# A helical minibinder against Hfq

The target was Hfq from Burkholderiaceae, an RNA-binding protein, and the starting design was a 77-residue minibinder.

Target sequence: MQPKQSLPQNEFLNAARKERKRVEVYLVNGVRLTGSIASFDQFVVMLSSPGGGMQTIYKSAISTIQVQTAARQAGSSTRPPARDSRP

Starting design: SKLEKKMQKASKMEYKVLENARKKGAKGLRKNRKVVRKVARRVARLHLPHLSKEKIDRLVEEHLENYIQQVEEEEAQ

Predicted structure:
């Protein structure tokens, strides 16, 4: 039995992986990543980015994760929606 | 951003090292654990720049141990 099983994040991750949806991942370091979920476990999410790249994302580094929409997809293909590093 | 590019480069290196070592199974991962740990530490430090070296090392070891265990379980099936 996994500790903290059925957390909403795990349910989201599993559904997004099975449906092969593209996601946006906002990290606590201010970076936004996009891609599809290849796999995940207790500690990390493996994100497959465009061009076949695979990224290990530590779950503890994730601030927000959400499904990418057509409108959001258009924005991410040209530039990020806003620059970070300013409160 | 510059940080994003560094993360992508580090992650690409980590995945390449992991994939190459994994081709030889769990034993390959164990033989190459120093290199695998090094690339994983760089990724973790970029993701979590405010954590101490001790906490980064702990996260990396937990991730790598879990990854190797998953490969061992796959080999046993």
């Amino acid at each position: 039995m996994q500790p903290k099983q059925s957390l909403p994040q795990n349910e989201f991750l599993n559904a997004a992986r099975k449906e092969r949806k593209r996601v946006e991942v906002y990290l606590v370091n201010g970076v936004r990543l996009t891609g599809s979920i290849a796999s995940f476990d207790q500690f990390v999410v493996m994100l497959s980015s465009p061009g076949g790249g695979m990224q290990t994302i530590y779950k503890s580094a994730i601030s927000t994760i959400q499904v990418q929409t057509a409108a959001r997809q258009a924005g991410s293909s040209t530039r990020p929606p806003a620059r970070d590093s300013r409160p | 951003s510059k940080l994003e590019k560094k993360m992508q480069k580090a992650s690409k290196m980590e995945y390449k090292v992991l994939e190459n070592a994994r081709k030889k199974g769990a034993k390959g991962l164990r033989k190459n654990r120093k290199v695998v740990r090094k690339v994983a530490r760089r990724v973790a430090r970029l993701h979590l720049p405010h954590l101490s070296k001790e906490k980064i090392d702990r996260l990396v070891e937990e991730h790598l141990e879990n990854y190797i265990q998953q490969v061992e379980e796959e080999e046993a099936q």

No laboratory measurements were made: the structures were computed, and every effect was judged from a model's assessment of the interface. Below, target residues carry the prefix Hfq, and all others belong to the binder.

Three helices met the target. On helix 1, L3, E4 and M7 gathered around Hfq V31, while S11, E14 and Y15 followed the strand from Hfq M54 to T56. On helix 2, A44 faced Hfq Y58 and H47 bonded to the Hfq T56 backbone. The following loop touched Hfq N29 and A61, and helix 3 ran from Hfq Y58 toward Hfq F43 and D41. Each variant was compared with the baseline, the best design up to that point.

## The loop and the contacts with Hfq V31 and F43

The first variant combined P49L and E62R, and its predicted binding was weaker. In the loop, P49 had rested against Hfq N29, whereas leucine found no lasting partner, although neighboring L48 picked up Hfq Y58 and S60. On helix 3, R62 touched Hfq F43 as glutamate had. Losing proline's rigidity or reversing the charge at 62 could each have been responsible, and neither replacement was kept.

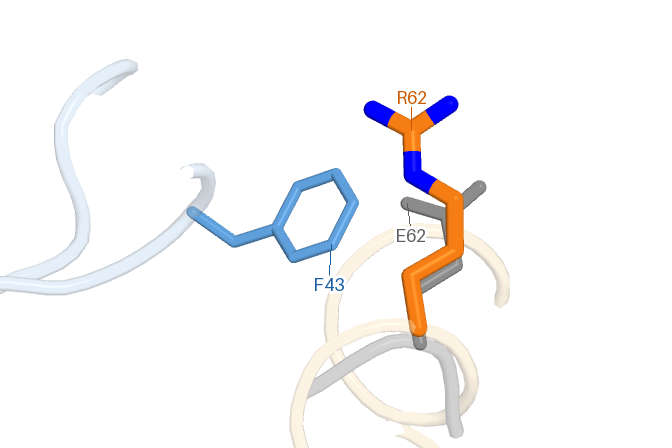
E62R beside Hfq F43, with the old side chain in gray, the new one in orange and target residues in blue. Only one of the repeated predictions is pictured each time, with dashes for its possible hydrogen bonds; the text follows the consensus of the predictions, so the two can differ.

M7N with E62D was predicted to diminish binding sharply. M7 had lain across Hfq V31 and L33, and E62 against Hfq F43, but the variant could not be placed reliably on the target, so its contacts were unknown. A short, polar asparagine would be a poor cover for those hydrophobic residues, though this pair alone could not show which replacement mattered. The starting design remained the baseline.

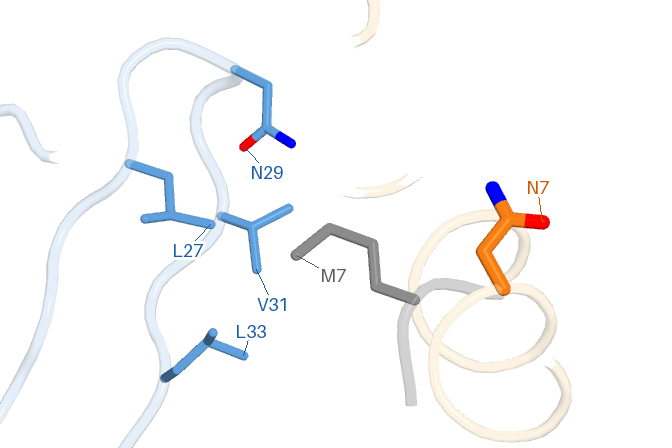
M7N near Hfq L27, N29, V31 and L33, with the variant laid onto the earlier design's pose.

## Helix 2 beside Hfq T56 and Y58

A40M left predicted affinity essentially unchanged. Alanine on helix 2 only grazed Hfq Y58, and the longer methionine did no more. H63 gained a hydrogen bond to Hfq Y58 while N66 lost one to Hfq D41, and the variant was set aside.

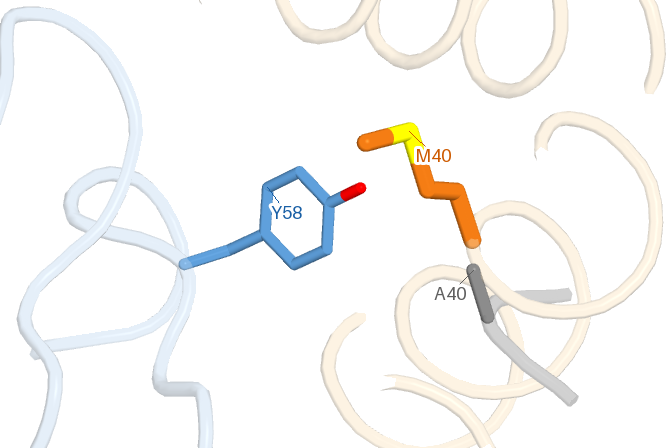
A40M next to Hfq Y58.

With H47Q, predicted affinity rose. Histidine had hydrogen-bonded to the backbone of Hfq T56 and leaned on Hfq I57 and A61. Glutamine gave up that packing but bonded to the backbone of both Hfq T56 and Y58. Its flexible amide can donate and accept hydrogen bonds at once, which probably suited the exposed strand backbone better than a rigid ring. This variant became the baseline.

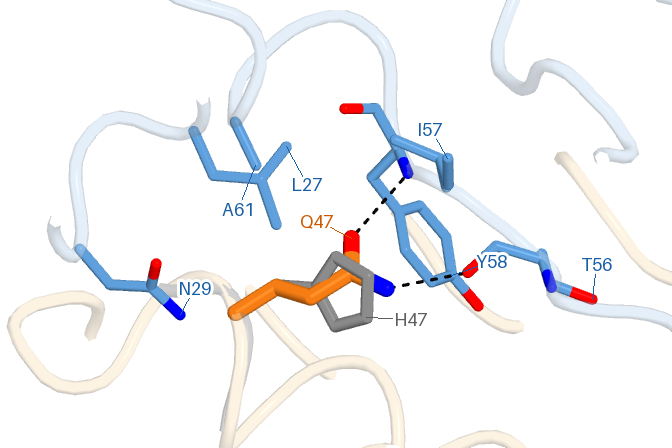
H47Q among Hfq L27, N29, T56, I57, Y58 and A61.

## Helices 1 and 2 along the Hfq strands

Pairing E14P with A40M made no clear difference to predicted binding. Proline on helix 1 traded glutamate's hydrogen bond to Hfq T56 for simple packing, and M40 now settled against Hfq Y58. M7 made contact with Hfq L33, and hydrogen bonds appeared between the S11 and Hfq T56 backbones and from K12 to the Hfq G52 backbone. These gains may have offset the lost bond, and the pair was not adopted.

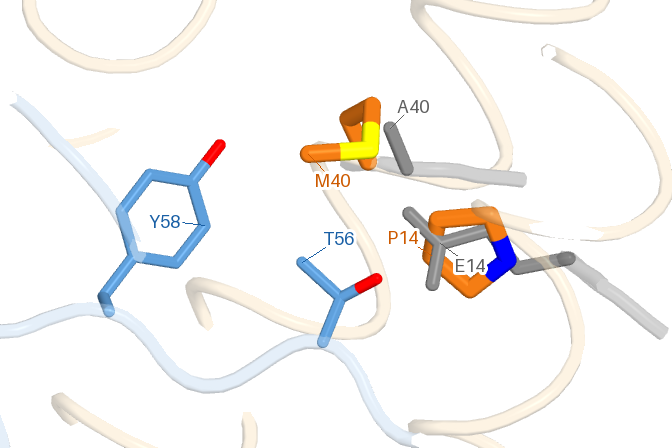
E14P and A40M with Hfq T56 and Y58.

The S11E variant was predicted to bind about as tightly as the baseline. Serine had touched Hfq Q55, and the longer glutamate also reached Hfq T56, bonding to its backbone. Y15 additionally met Hfq G53, and Q47 met Hfq L27. The extra contacts brought no evident benefit, perhaps because burying part of a charged group has a cost, so S11 stayed.

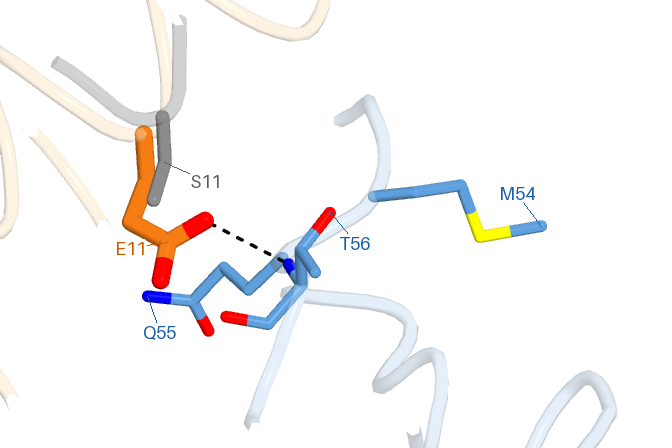
S11E alongside Hfq M54, Q55 and T56.

Predicted affinity also held level with E14H. Histidine preserved the hydrogen bond to Hfq T56 and added packing against it, suggesting that the position did not need a negative charge. Glutamate was retained.

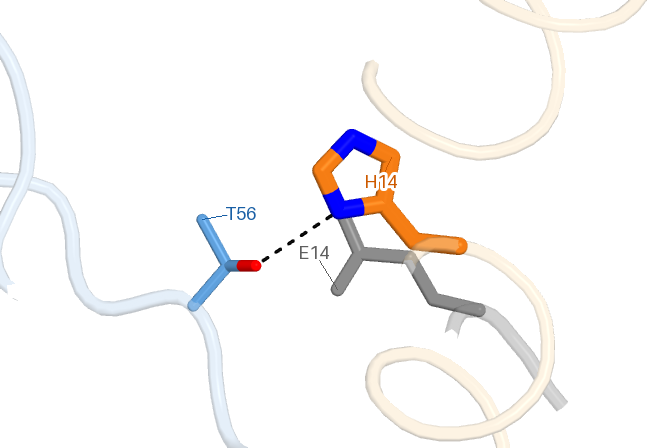
E14H facing Hfq T56.

When E4V and A44F were introduced together, predicted affinity fell steeply. V4 extended glutamate's contact with Hfq V31 to Hfq L33, and F44 lay against Hfq Y58 as alanine had. Elsewhere, E14 switched its hydrogen bond from Hfq T56 to Y58, Y15 left Hfq M54, and L59 left Hfq Y58. A bulky ring in alanine's place may have pushed the binder out of position, but E4V could not be excluded as a cause. Both were dropped.

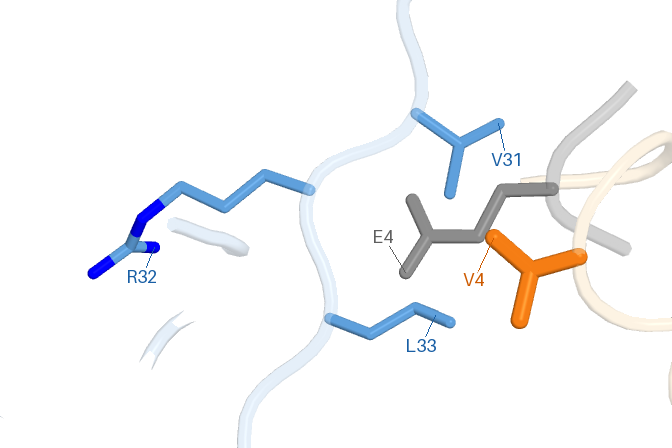
E4V near Hfq V31, R32 and L33.

A40L had no appreciable effect on predicted binding. Leucine, like alanine, only brushed Hfq Y58, and M7 lost a contact with Hfq L27. Position 40 seemed too peripheral for a larger hydrophobic side chain to help by itself, and the baseline stood.

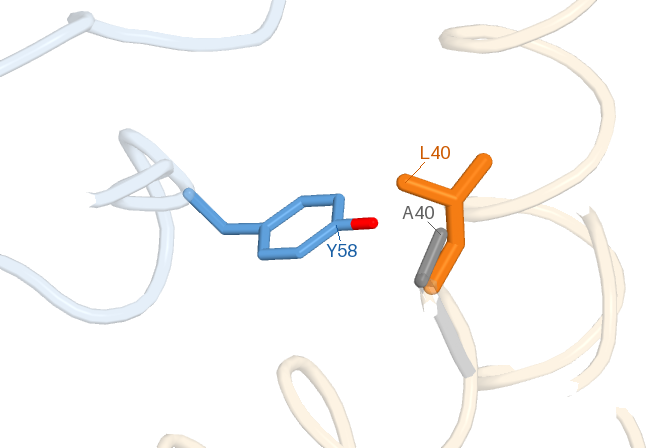
A40L next to Hfq Y58.

## Helices 2 and 3 around Hfq Y58, F43 and D41

For Q70Y, predicted binding was about the same. Q70, near the end of helix 3, had bonded to Hfq D41 in the starting design but only skimmed it in this baseline. Tyrosine made an equally faint contact with Hfq M1, so its ring found little to cover and was not kept.

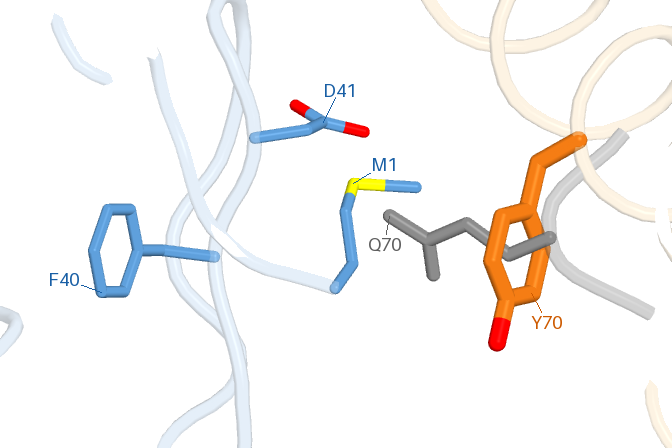
Q70Y with Hfq M1, F40 and D41.

L59F neither raised nor lowered predicted affinity noticeably. Leucine on helix 3 had sat against Hfq Y58, while phenylalanine met Hfq S60 instead. On helix 1, M7 and Q8 made contact with Hfq L33, and the S11 backbone bonded to that of Hfq T56, which lost its bond to E14. The interface apparently rearranged without net gain, and L59 remained.

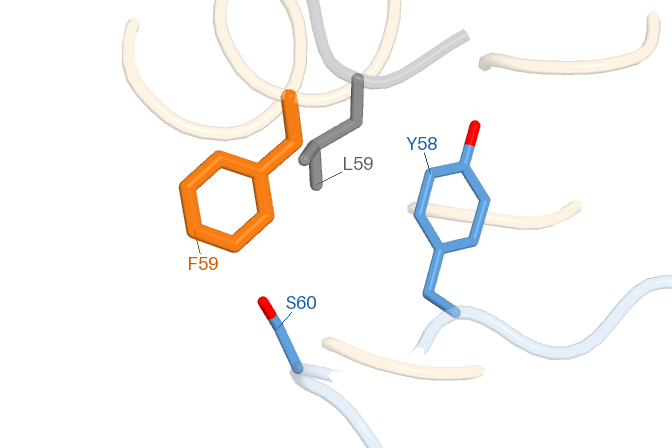
L59F beside Hfq Y58 and S60.

The A44R variant was predicted to bind much more weakly. Arginine maintained alanine's contact with Hfq Y58 and even added a hydrogen bond to the Hfq T56 backbone, while E14 lost its bond to that residue. That loss was an unlikely explanation, since L59F had tolerated it. More plausibly, a long, charged side chain crowded a space that suited a methyl group, which would also fit the result for the pair containing A44F. Alanine stayed.

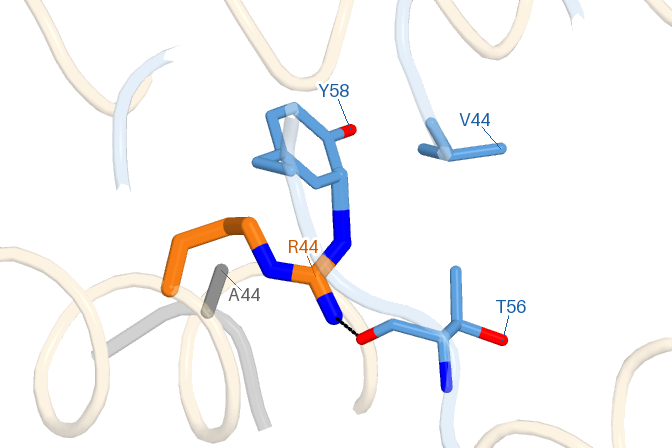
A44R among Hfq V44, T56 and Y58.

Q70L kept predicted affinity where it was. Glutamine's faint contact with Hfq D41 disappeared, and leucine had no consistent partner. As with tyrosine, this position seemed to contribute little, and the baseline was unchanged.

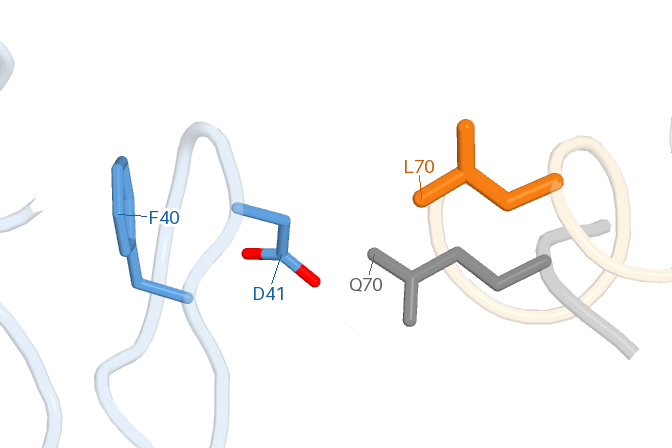
Q70L near Hfq F40 and D41.

Together, V43Y and L48I were predicted to diminish binding. V43 on helix 2 had been at the fringe of Hfq T56 and Y58, and tyrosine reached out to hydrogen-bond with Hfq Q55. In the loop, I48 held leucine's contact with Hfq A61 and added Hfq Y58. Y15 gained Hfq G53, but S11 came away from Hfq Q55, H63 from Hfq Y58, and N66 from Hfq F43. The new contacts may have come at the expense of the wider fit. Neither replacement was tested alone, and neither was kept.

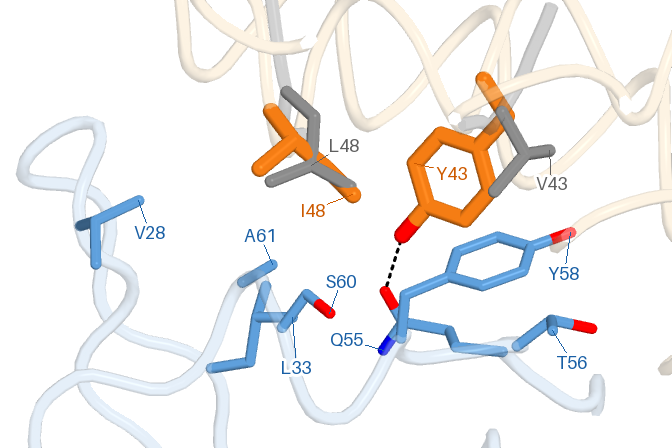
L48I and V43Y with Hfq V28, L33, Q55, T56, Y58, S60 and A61.

With V43M, predicted binding was comparable to the baseline's. Methionine only just reached Hfq T56 and no longer brushed Hfq Y58. S11 bonded to the Hfq M54 backbone and Q70 to Hfq D41, while E14 lost its bond to Hfq T56. A flexible side chain evidently fitted here without adding much, so valine remained.

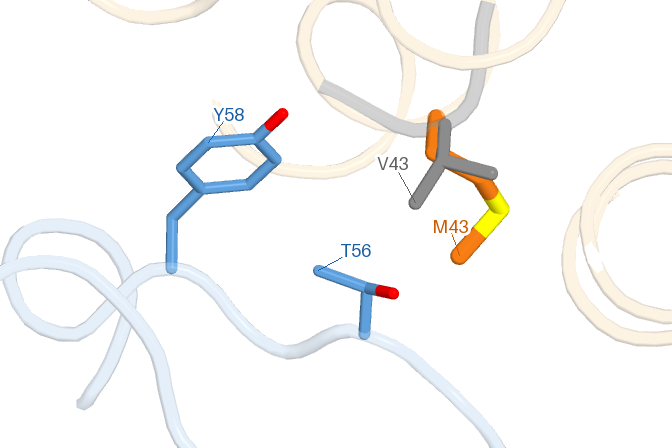
V43M beside Hfq T56 and Y58.

The variant carrying A40M and E62D was predicted to bind more tightly. M40 still only grazed Hfq Y58, and D62 lay against Hfq F43 as glutamate had. Q70 regained its hydrogen bond to Hfq D41, and M7 lost touch with Hfq L27, but these shifts did not clearly explain the gain. Because A40M had been neutral earlier, the shorter acid at 62 may have helped, alone or in combination, although it was never isolated. The result also made M7N the likelier cause of the earlier steep drop. Both replacements entered the baseline.

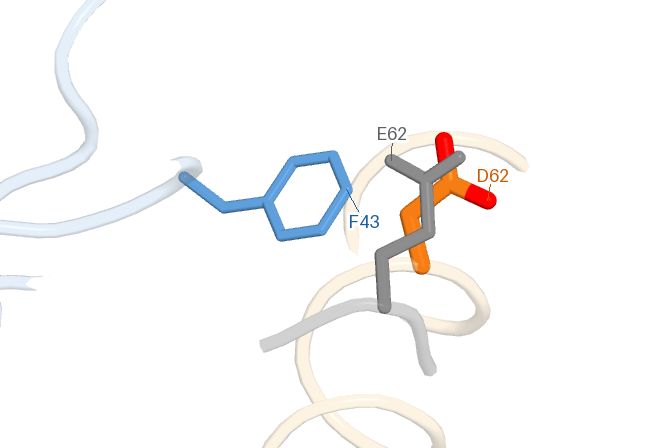
E62D against Hfq F43.

## Helix 1 at Hfq M54 and Q55

Y15N produced no real change in predicted affinity. Tyrosine had rested on Hfq M54, and asparagine preserved the contact while adding a hydrogen bond to that residue's backbone. The bond may have compensated for the smaller surface, and Y15 was retained.

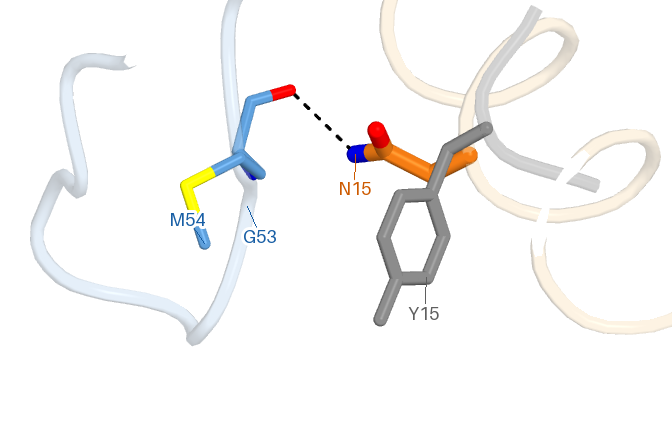
Y15N by Hfq G53 and M54.

Q8R likewise left predicted binding level. Glutamine and arginine both made only glancing contact with Hfq Q55, so the added positive charge had no evident partner. The replacement was not carried forward.

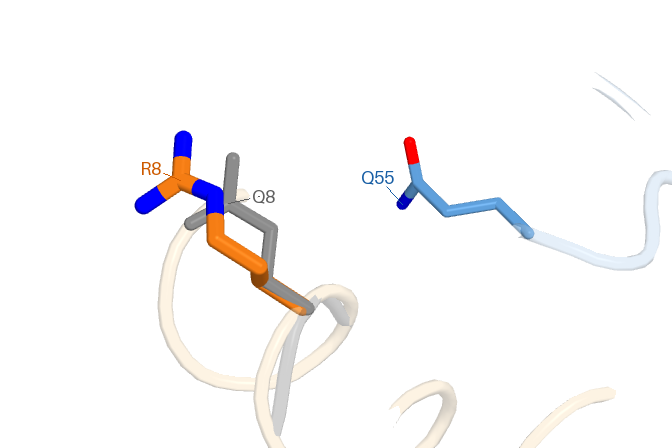
Q8R near Hfq Q55.

## The whole interface

The best design carried A40M, H47Q and E62D. Its modelled interface was confident, and its predicted binding was much stronger than that of the starting design.

Final design: SKLEKKMQKASKMEYKVLENARKKGAKGLRKNRKVVRKVMRRVARLQLPHLSKEKIDRLVEDHLENYIQQVEEEEAQ

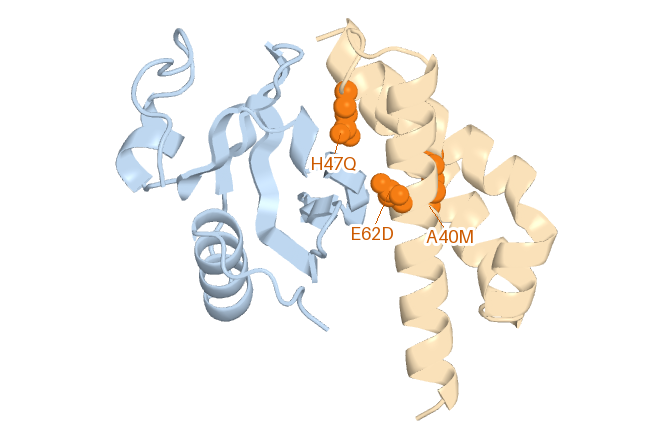
The final complex, with Hfq in pale blue, the binder in pale orange and the side chains that differ from the start as orange spheres.

The predictions favored a close fit along Hfq T56 to Y58, with glutamine at 47 bonding to the backbone and a small alanine at 44 against the tyrosine ring. On one flank, they supported keeping hydrophobic M7 on Hfq V31, along with L48 on Hfq A61 and P49 on Hfq N29, although those positions were only changed in pairs. On helix 3, the favored design placed aspartate at 62 against Hfq F43, in combination with M40. L59 and H63 covered Hfq Y58, while N66 bonded to Hfq D41 and Q42.

Positions 8, 11, 14, 15, 40, 59 and 70 tolerated the alternatives tried, and extra contacts there did not by themselves raise predicted affinity. The clearest thing to avoid was a long, charged side chain at 44. The paired variants argued more tentatively against an aromatic ring at 44 or 43, a short polar residue at 7, isoleucine at 48, loss of the proline at 49 and a positive charge at 62.